The target is a BrnT family toxin.

Target sequence: MGETDDLEWDDTKDAANRENRGLPFPLAAALFDGRPRVDAVSLKSPPDEPRFETMAVFEGRVLFCVWTWNGERRRIISLRMAHRSERRAYEKAIGGGGAARQDN

Starting minibinder sequence: MNEEKRERLKKKLEAMKRLLKNGATAVGLKLSKEELKEFSDEIKEFIKDLKKEFGEDKAKLKVIDMDENPLLVVVIQ

The predicted pose of the binder on its target:
Amino acid sequence: MGETDDLEWDDTKDAANRENRGLPFPLAAALFDGRPRVDAVSLKSPPDEPRFETMAVFEGRVLFCVWTWNGERRRIISLRMAHRSERRAYEKAIGGGGAARQDN
Amino acid sequence: MNEEKRERLKKKLEAMKRLLKNGATAVGLKLSKEELKEFSDEIKEFIKDLKKEFGEDKAKLKVIDMDENPLLVVVIQ
Repeated sequence: MGETDDLEWDDTKDAANRENRGLPFPLAAALFDGRPRVDAVSLKSPPDEPRFETMAVFEGRVLFCVWTWNGERRRIISLRMAHRSERRAYEKAIGGGGAARQDN
Repeated sequence: MNEEKRERLKKKLEAMKRLLKNGATAVGLKLSKEELKEFSDEIKEFIKDLKKEFGEDKAKLKVIDMDENPLLVVVIQ
């Protein structure tokens, strides 16, 4: 089990995600650093383990993270780029003008 | 059947509130059009609770159409 103060993850899943998607699970910390984000309750939640989805922009791209609470830490289950429909939902939820981050 | 679905919805709404308290800018929940209609009272009560906690003018409810499943979104400004 890999971990930081705020995150944890399965090392085998992290290794697979690095290999298959080029996205290390520790990278998910950026999605929770105070940047604008959309969270949601996942439809695929097991009855005894509610899962959550988070979208936020990282390096010009919307990432999609699945995670669950383990005490005060978020356990990262998956991390990928958002699909087009998910990106559009993020943009609608966060609202006007927020798509242009380059002016900062 | 319906009572069990209602209890699952209430747990999901409580989870949404926790996410907002933990700094989410917006929190979504995917509901069918049937569920949105069937549980409208529970959703209205949830929005009232959020407005009491975060401010009447701070909490906004949006319904975002996503193909077949609308996304109920709460935004804290």

All structures and changes in binding described here are computed predictions rather than measurements.

## Mutant 1: A26F/K62V

A26F/K62V is expected to weaken the complex relative to the starting design, which serves as the reference, meaning the best design so far. In the reference, A26 on the binder's first strand pairs its backbone with target R37 and D39 and rests against target V38, while K62 on the second strand hydrogen-bonds to the backbone of target K92 and A93. The mutant cannot be placed reliably on the target. Phenylalanine may crowd the paired strands, and valine cannot make lysine's hydrogen bonds, but the two effects are not separable.

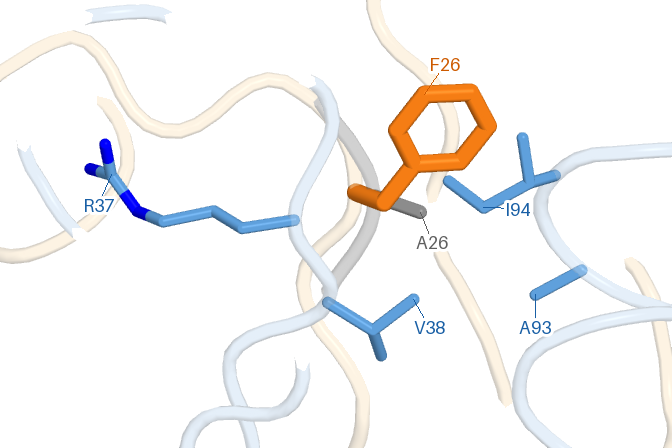
Binder A26F beside target R37, V38, A93 and I94, with the old side chain gray, the new one orange and target residues blue. In every panel, a dashed line is a polar contact in that particular model; the text follows the consensus of the predictions, so the two can differ.

## Mutant 2: N22A/A24E

Compared with the reference, N22A/A24E is predicted to reduce affinity sharply. Binder N22, on the first helix, originally hydrogen-bonds to target R37 and touches target W69, and binder A24, in the following loop, lies against target D39. No dependable binding mode emerges for the mutant. A glutamate beside that aspartate would plausibly be repelled, although shortening N22 may also contribute.

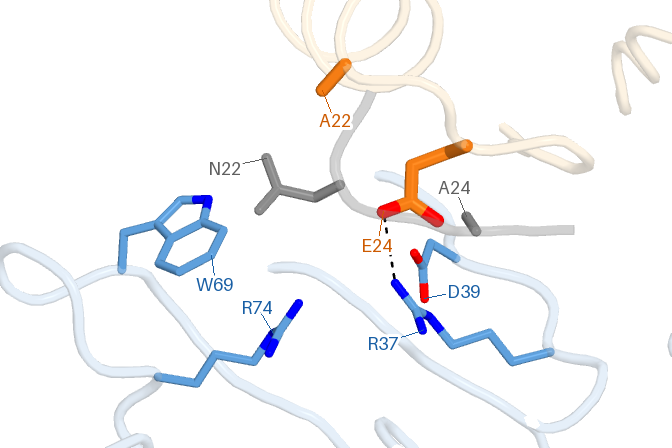
Binder N22A/A24E with target R37, D39, W69 and R74.

## Mutant 3: A26Q/M66Q

The A26Q/M66Q mutant is modelled to associate less readily than the reference. Both substitutions put polar amides at nonpolar contacts, those of binder A26 with target V38 and binder M66 with target A89. Burying an amide without a partner is costly, which could account for the result, but the mutant's placement is too uncertain to tell.

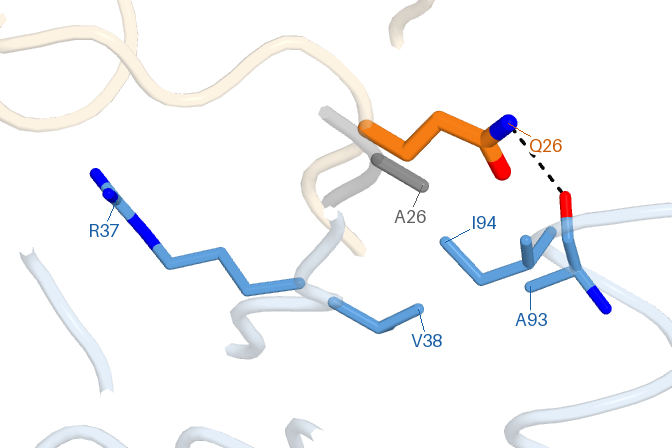
Binder A26Q with target R37, V38, A93 and I94.

## Mutant 4: A24R/I64Q

Set against the reference, A24R/I64Q shows far inferior predicted binding. Binder I64 originally lies against K92 and A93 of a target helix, a contact that glutamine should suit less well. Arginine at binder position 24 might complement target D39 in charge, but it needs much more room than alanine. With no trustworthy structure for the complex, neither substitution can be singled out.

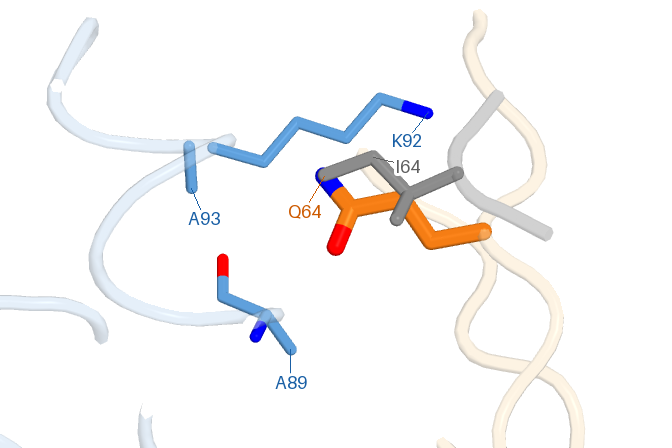
Binder I64Q with target A89, K92 and A93.

## Mutant 5: R18V

R18V is expected to leave the strength of the complex about unchanged. Binder R18 reaches from the first helix to target W69, whereas the shorter valine makes no persistent contact. The arginine therefore seems to contribute little in this background, and the starting design remains the reference.

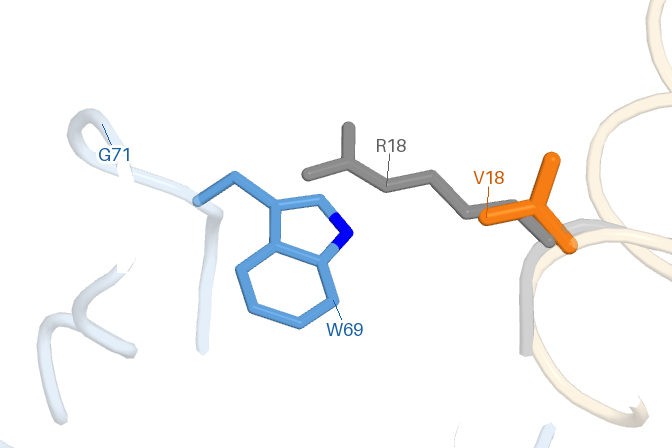
Binder R18V with target W69 and G71.

## Mutant 6: A24L/D65N

A24L/D65N is predicted to lower affinity greatly relative to the reference. Binder D65 only grazes target K92, so suspicion falls on the replacement of A24 next to target D39, though the mutant has no well-defined pose. Acidic, basic and hydrophobic replacements at position 24 have now all accompanied large losses, suggesting a limit on size, although each comes with a second substitution.

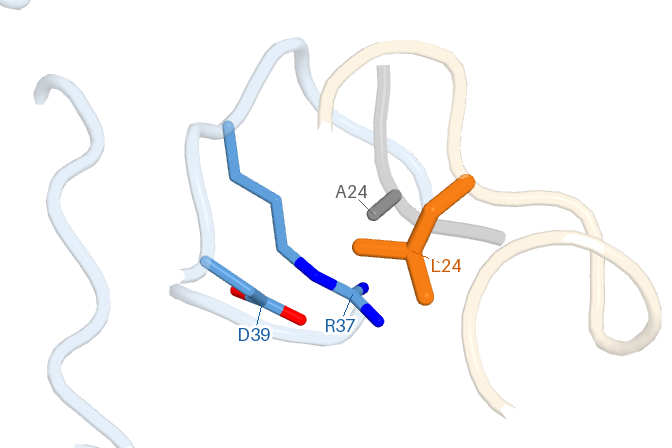
Binder A24L with target R37 and D39.

## Mutant 7: G28A/M66Y

The G28A/M66Y mutant is computed to associate more readily than the reference. Binder G28 pairs its backbone with target D39 and V41, and alanine retains the bond to D39. At binder position 66, tyrosine keeps methionine's contact with target A89 and extends to target S85, while binder V73 newly meets target A93. Broader coverage of the target helix may help, as may a strand stiffened by replacing glycine. Their contributions are unresolved, and both substitutions pass into the new reference.

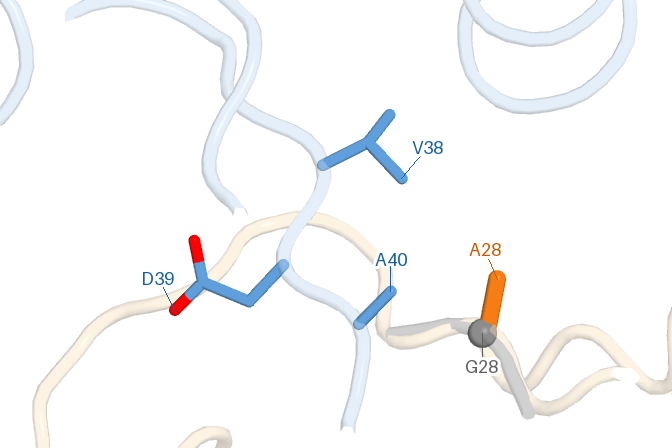
Binder G28A with target V38, D39 and A40.

## Mutant 8: L19I/L71Q

When L19I/L71Q is set against the new reference, its predicted binding is much poorer. Binder L19 sits against target D39, F52 and W67, whereas L71, on the binder's third strand, only brushes target A89. Isoleucine branches closer to the backbone and may fit the aromatic patch badly, or glutamine may disturb the binder's own fold. The modelled complex is too uncertain to distinguish these possibilities.

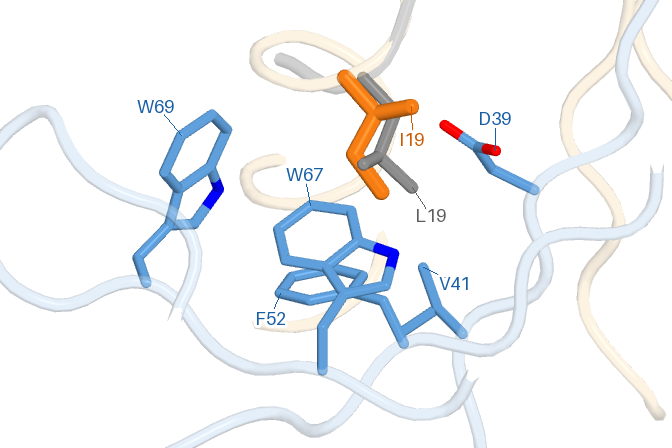
Binder L19I with target D39, V41, F52, W67 and W69.

## Mutant 9: K12L

K12L is expected to strengthen the complex. Lysine at this position in the binder's first helix scarcely reaches target V41, but leucine settles against L43 and P50 of a target loop. Its neighbours engage the same loop, with binder R8 and K11 meeting target P47 and binder L9 meeting target L43. Packing is lost between binder V27 and target D39 and between binder K30 and target L43. A hydrophobic side chain appears to seat the helix better on this nonpolar surface, and K12L joins the reference.

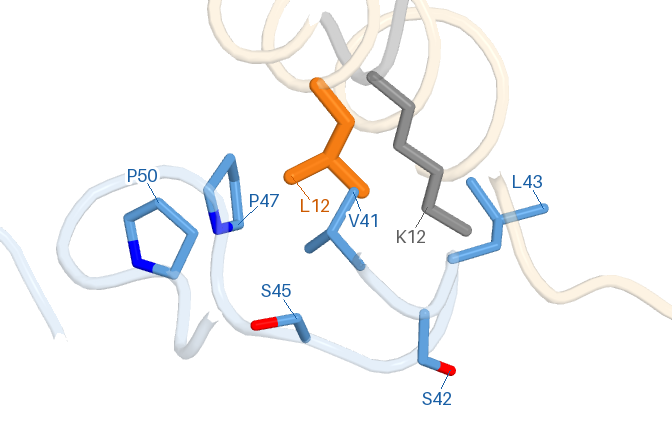
Binder K12L with target V41, S42, L43, S45, P47 and P50.

## Mutant 10: A24K

Compared with the reference, A24K is predicted to reduce affinity severely. Alanine's contact with target D39 gives way to a glancing one between lysine and target R35. Binder N22 and T25 also lose backbone hydrogen bonds with target R37, and binder R18 loses its bond to target G71. A change at position 24 alone thus suffices for a large loss, probably because a long side chain displaces the surrounding segment.

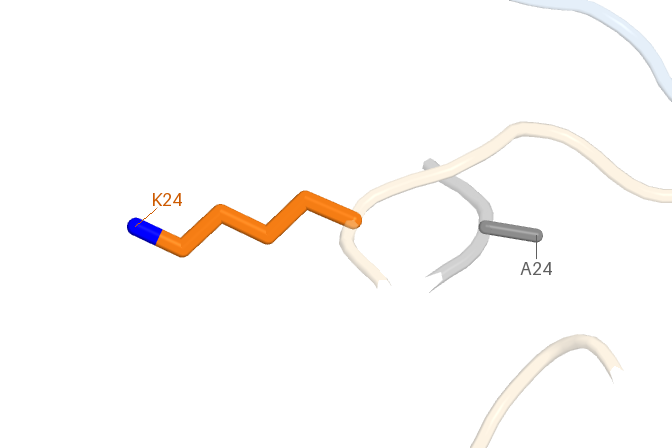
Binder A24K, with the old binder laid onto the new pose and no target residue near enough to draw.

## Mutant 11: A26S

The A26S mutant is modelled to associate less readily than the reference. Serine preserves the contact with target V38 and the backbone bond with target D39, but not that with target R37. Nearby, binder A24 leaves target D39, and binder T25 loses its backbone pairing with target R37 and its contact with target I94. One interpretation is that serine brings polarity to a hydrophobic site without adding any nonpolar surface in return.

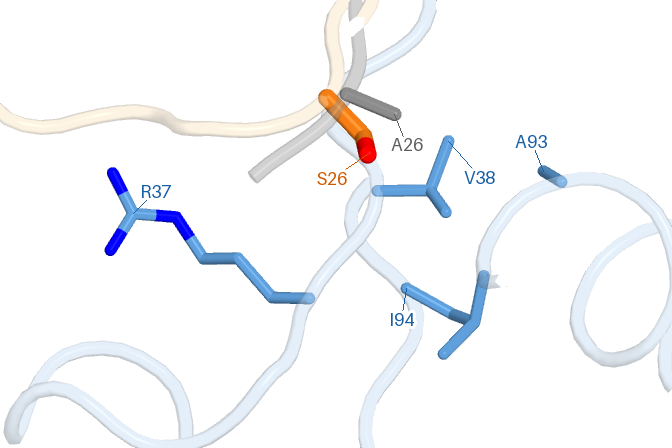
Binder A26S with target R37, V38, A93 and I94.

## Mutant 12: T25I/K60Y

Against the reference, T25I/K60Y proves far inferior in computed binding. Binder T25 touches target P36 and I94 and hydrogen-bonds to the backbone of target R37, whereas isoleucine keeps only the P36 contact. The neighbouring binder N22 and A24 lose contacts too, and the salt bridge between binder K11 and target D48 disappears. Binder K60 has only a marginal contact with target D103, and tyrosine has no lasting one. Removal of the threonine hydroxyl is therefore the likelier cause, though it is not tested alone.

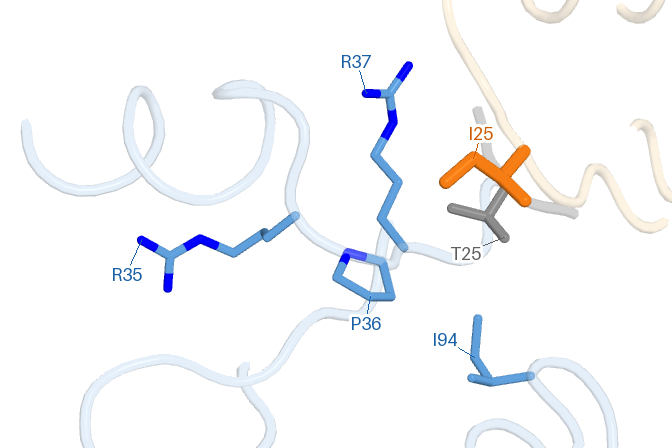
Binder T25I with target R35, P36, R37 and I94.

## Mutant 13: R18Q/L19K

R18Q/L19K is expected to weaken the complex substantially. Glutamine gives up the contacts of binder R18 with target W69 and G71. Lysine at binder position 19 forms a salt bridge with target D39 and still touches target F52, but no longer reaches target W67. Along the helix, binder A15 parts from target F52 and binder K11 from target P47 and D48. Since R18V is tolerated in an earlier background, the charge placed on the aromatic patch is the more probable culprit.

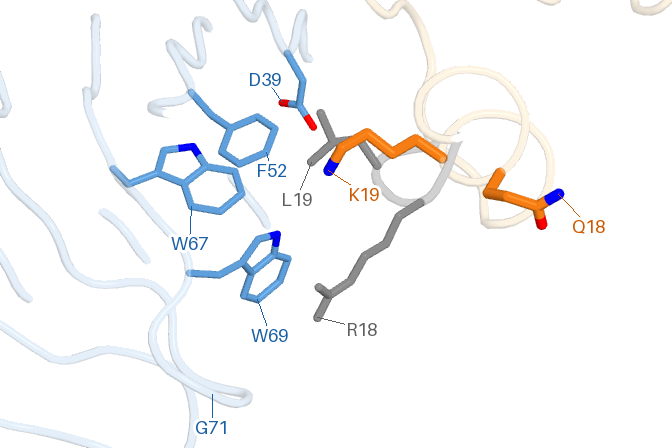
Binder R18Q/L19K with target D39, F52, W67, W69 and G71.

## Mutant 14: N22K/A26T

Relative to the reference, N22K/A26T is predicted to enhance affinity. Binder position 22 exchanges a hydrogen bond to target R37 for packing against target W69 and a salt bridge with target E72, a combination suited to lysine's long stem and charged tip. Binder T26 keeps the contacts with target V38 and D39 and adds target A93, against which binder K62 now also rests. Threonine's methyl group may supply the nonpolar surface that serine lacks, although the gain cannot be assigned to either substitution.

Binder positions 25 and 26 lose backbone pairing with target R37, and binder L19 and A24 lose contact with target D39, so these interactions are apparently not indispensable. Both substitutions are carried forward.

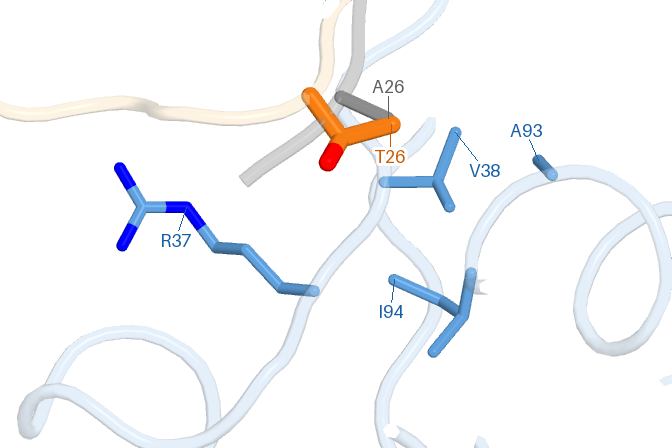
Binder A26T with target R37, V38, A93 and I94.

## Mutant 15: K30I

The K30I mutant is computed to associate about as readily as the updated reference and is not retained. Binder K30 pairs its backbone with target V41 and L43, touches target S42 and forms a salt bridge with target E53. Isoleucine preserves all but the salt bridge, while binder T26 gains contact with target I94 and binder V27 with target D39. The backbone seems to matter more here than the charge.

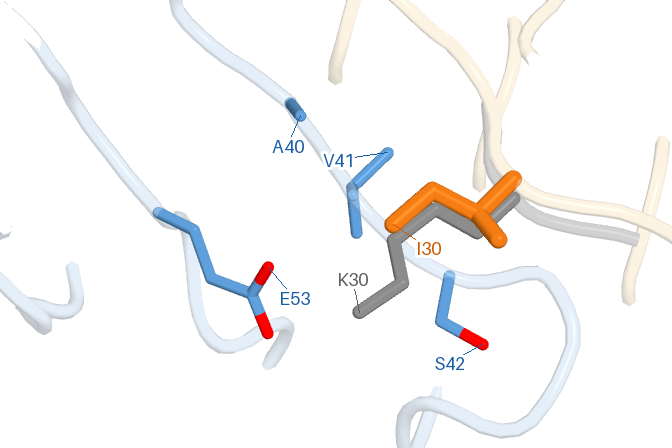
Binder K30I with target A40, V41, S42 and E53.

## Mutant 16: K30I/Q77N

Set against the reference, K30I/Q77N is essentially indistinguishable in predicted binding. Binder I30 again keeps the backbone pairing without the salt bridge, here lying against target V41 and S42. Neither glutamine nor asparagine at the binder's C-terminus engages the target steadily, consistent with the neutral result. The reference stands.

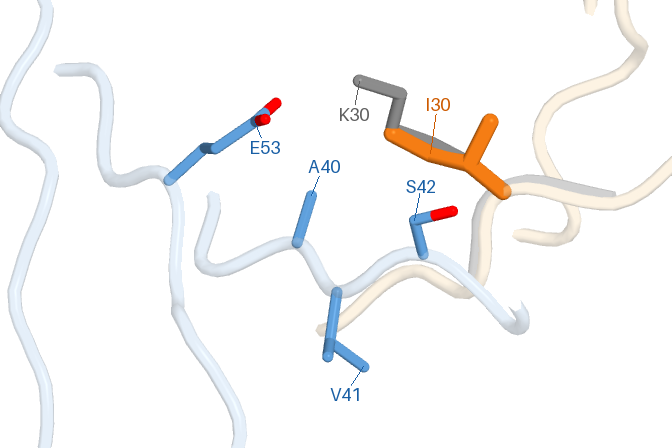
Binder K30I, from K30I/Q77N, with target A40, V41, S42 and E53.

## Mutant 17: K30I/I64V

K30I/I64V is expected to leave the complex about as strong as before, and neither substitution is kept. Binder I30 maintains the strand pairing and contacts target A40, V41 and S42. Binder I64 spans target A89, K92 and A93, but the smaller valine reaches only K92, and binder T26 also loses target A93. New contacts of binder R8 with target K44 and binder L12 with target P47 may offset this thinner packing.

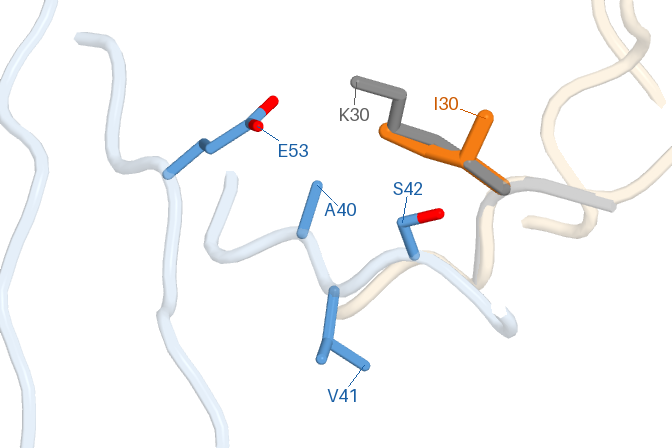
Binder K30I, from K30I/I64V, with target A40, V41, S42 and E53.

## The resulting design

The best design is mutant 14, which carries K12L/N22K/A26T/G28A/M66Y. It is predicted to bind far better than the starting design, and its interface is modelled with confidence.

Final sequence: MNEEKRERLKKLLEAMKRLLKKGATTVALKLSKEELKEFSDEIKEFIKDLKKEFGEDKAKLKVIDYDENPLLVVVIQ

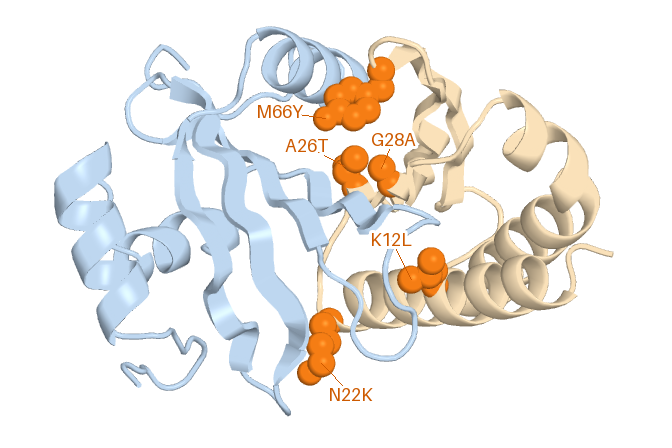
The final complex, with the target pale blue, the binder pale orange and side chains that differ from the start as orange spheres.

The predictions favor a binder that pairs a strand with the target's backbone and covers the nonpolar surfaces on either side. Binder positions 26, 28 and 30 provide the pairing with target D39, V41 and L43. The favored design has compact side chains at the first two, threonine and alanine, while position 30 accepts lysine or isoleucine.

On the binder's first helix, the predictions favor leucine at position 12 against target L43 and P50, and leucine at 19 against target F52, W67 and W69, with lysine at 22 reaching target W69 and E72. On the other side, binder K62 hydrogen-bonds to the target helix, and the hydrophobic I64, Y66 and V73 cover it around target A89 and A93. Of the retained substitutions, only K12L is tested alone, and the others are supported as pairs.

The predictions argue most clearly against a large side chain of any charge at binder position 24, and also against serine at 26. With less certainty, because the evidence comes from double mutants, they disfavor phenylalanine or glutamine at 26, isoleucine in place of T25, lysine or isoleucine at 19, and glutamine at the nonpolar contacts of positions 64 and 66.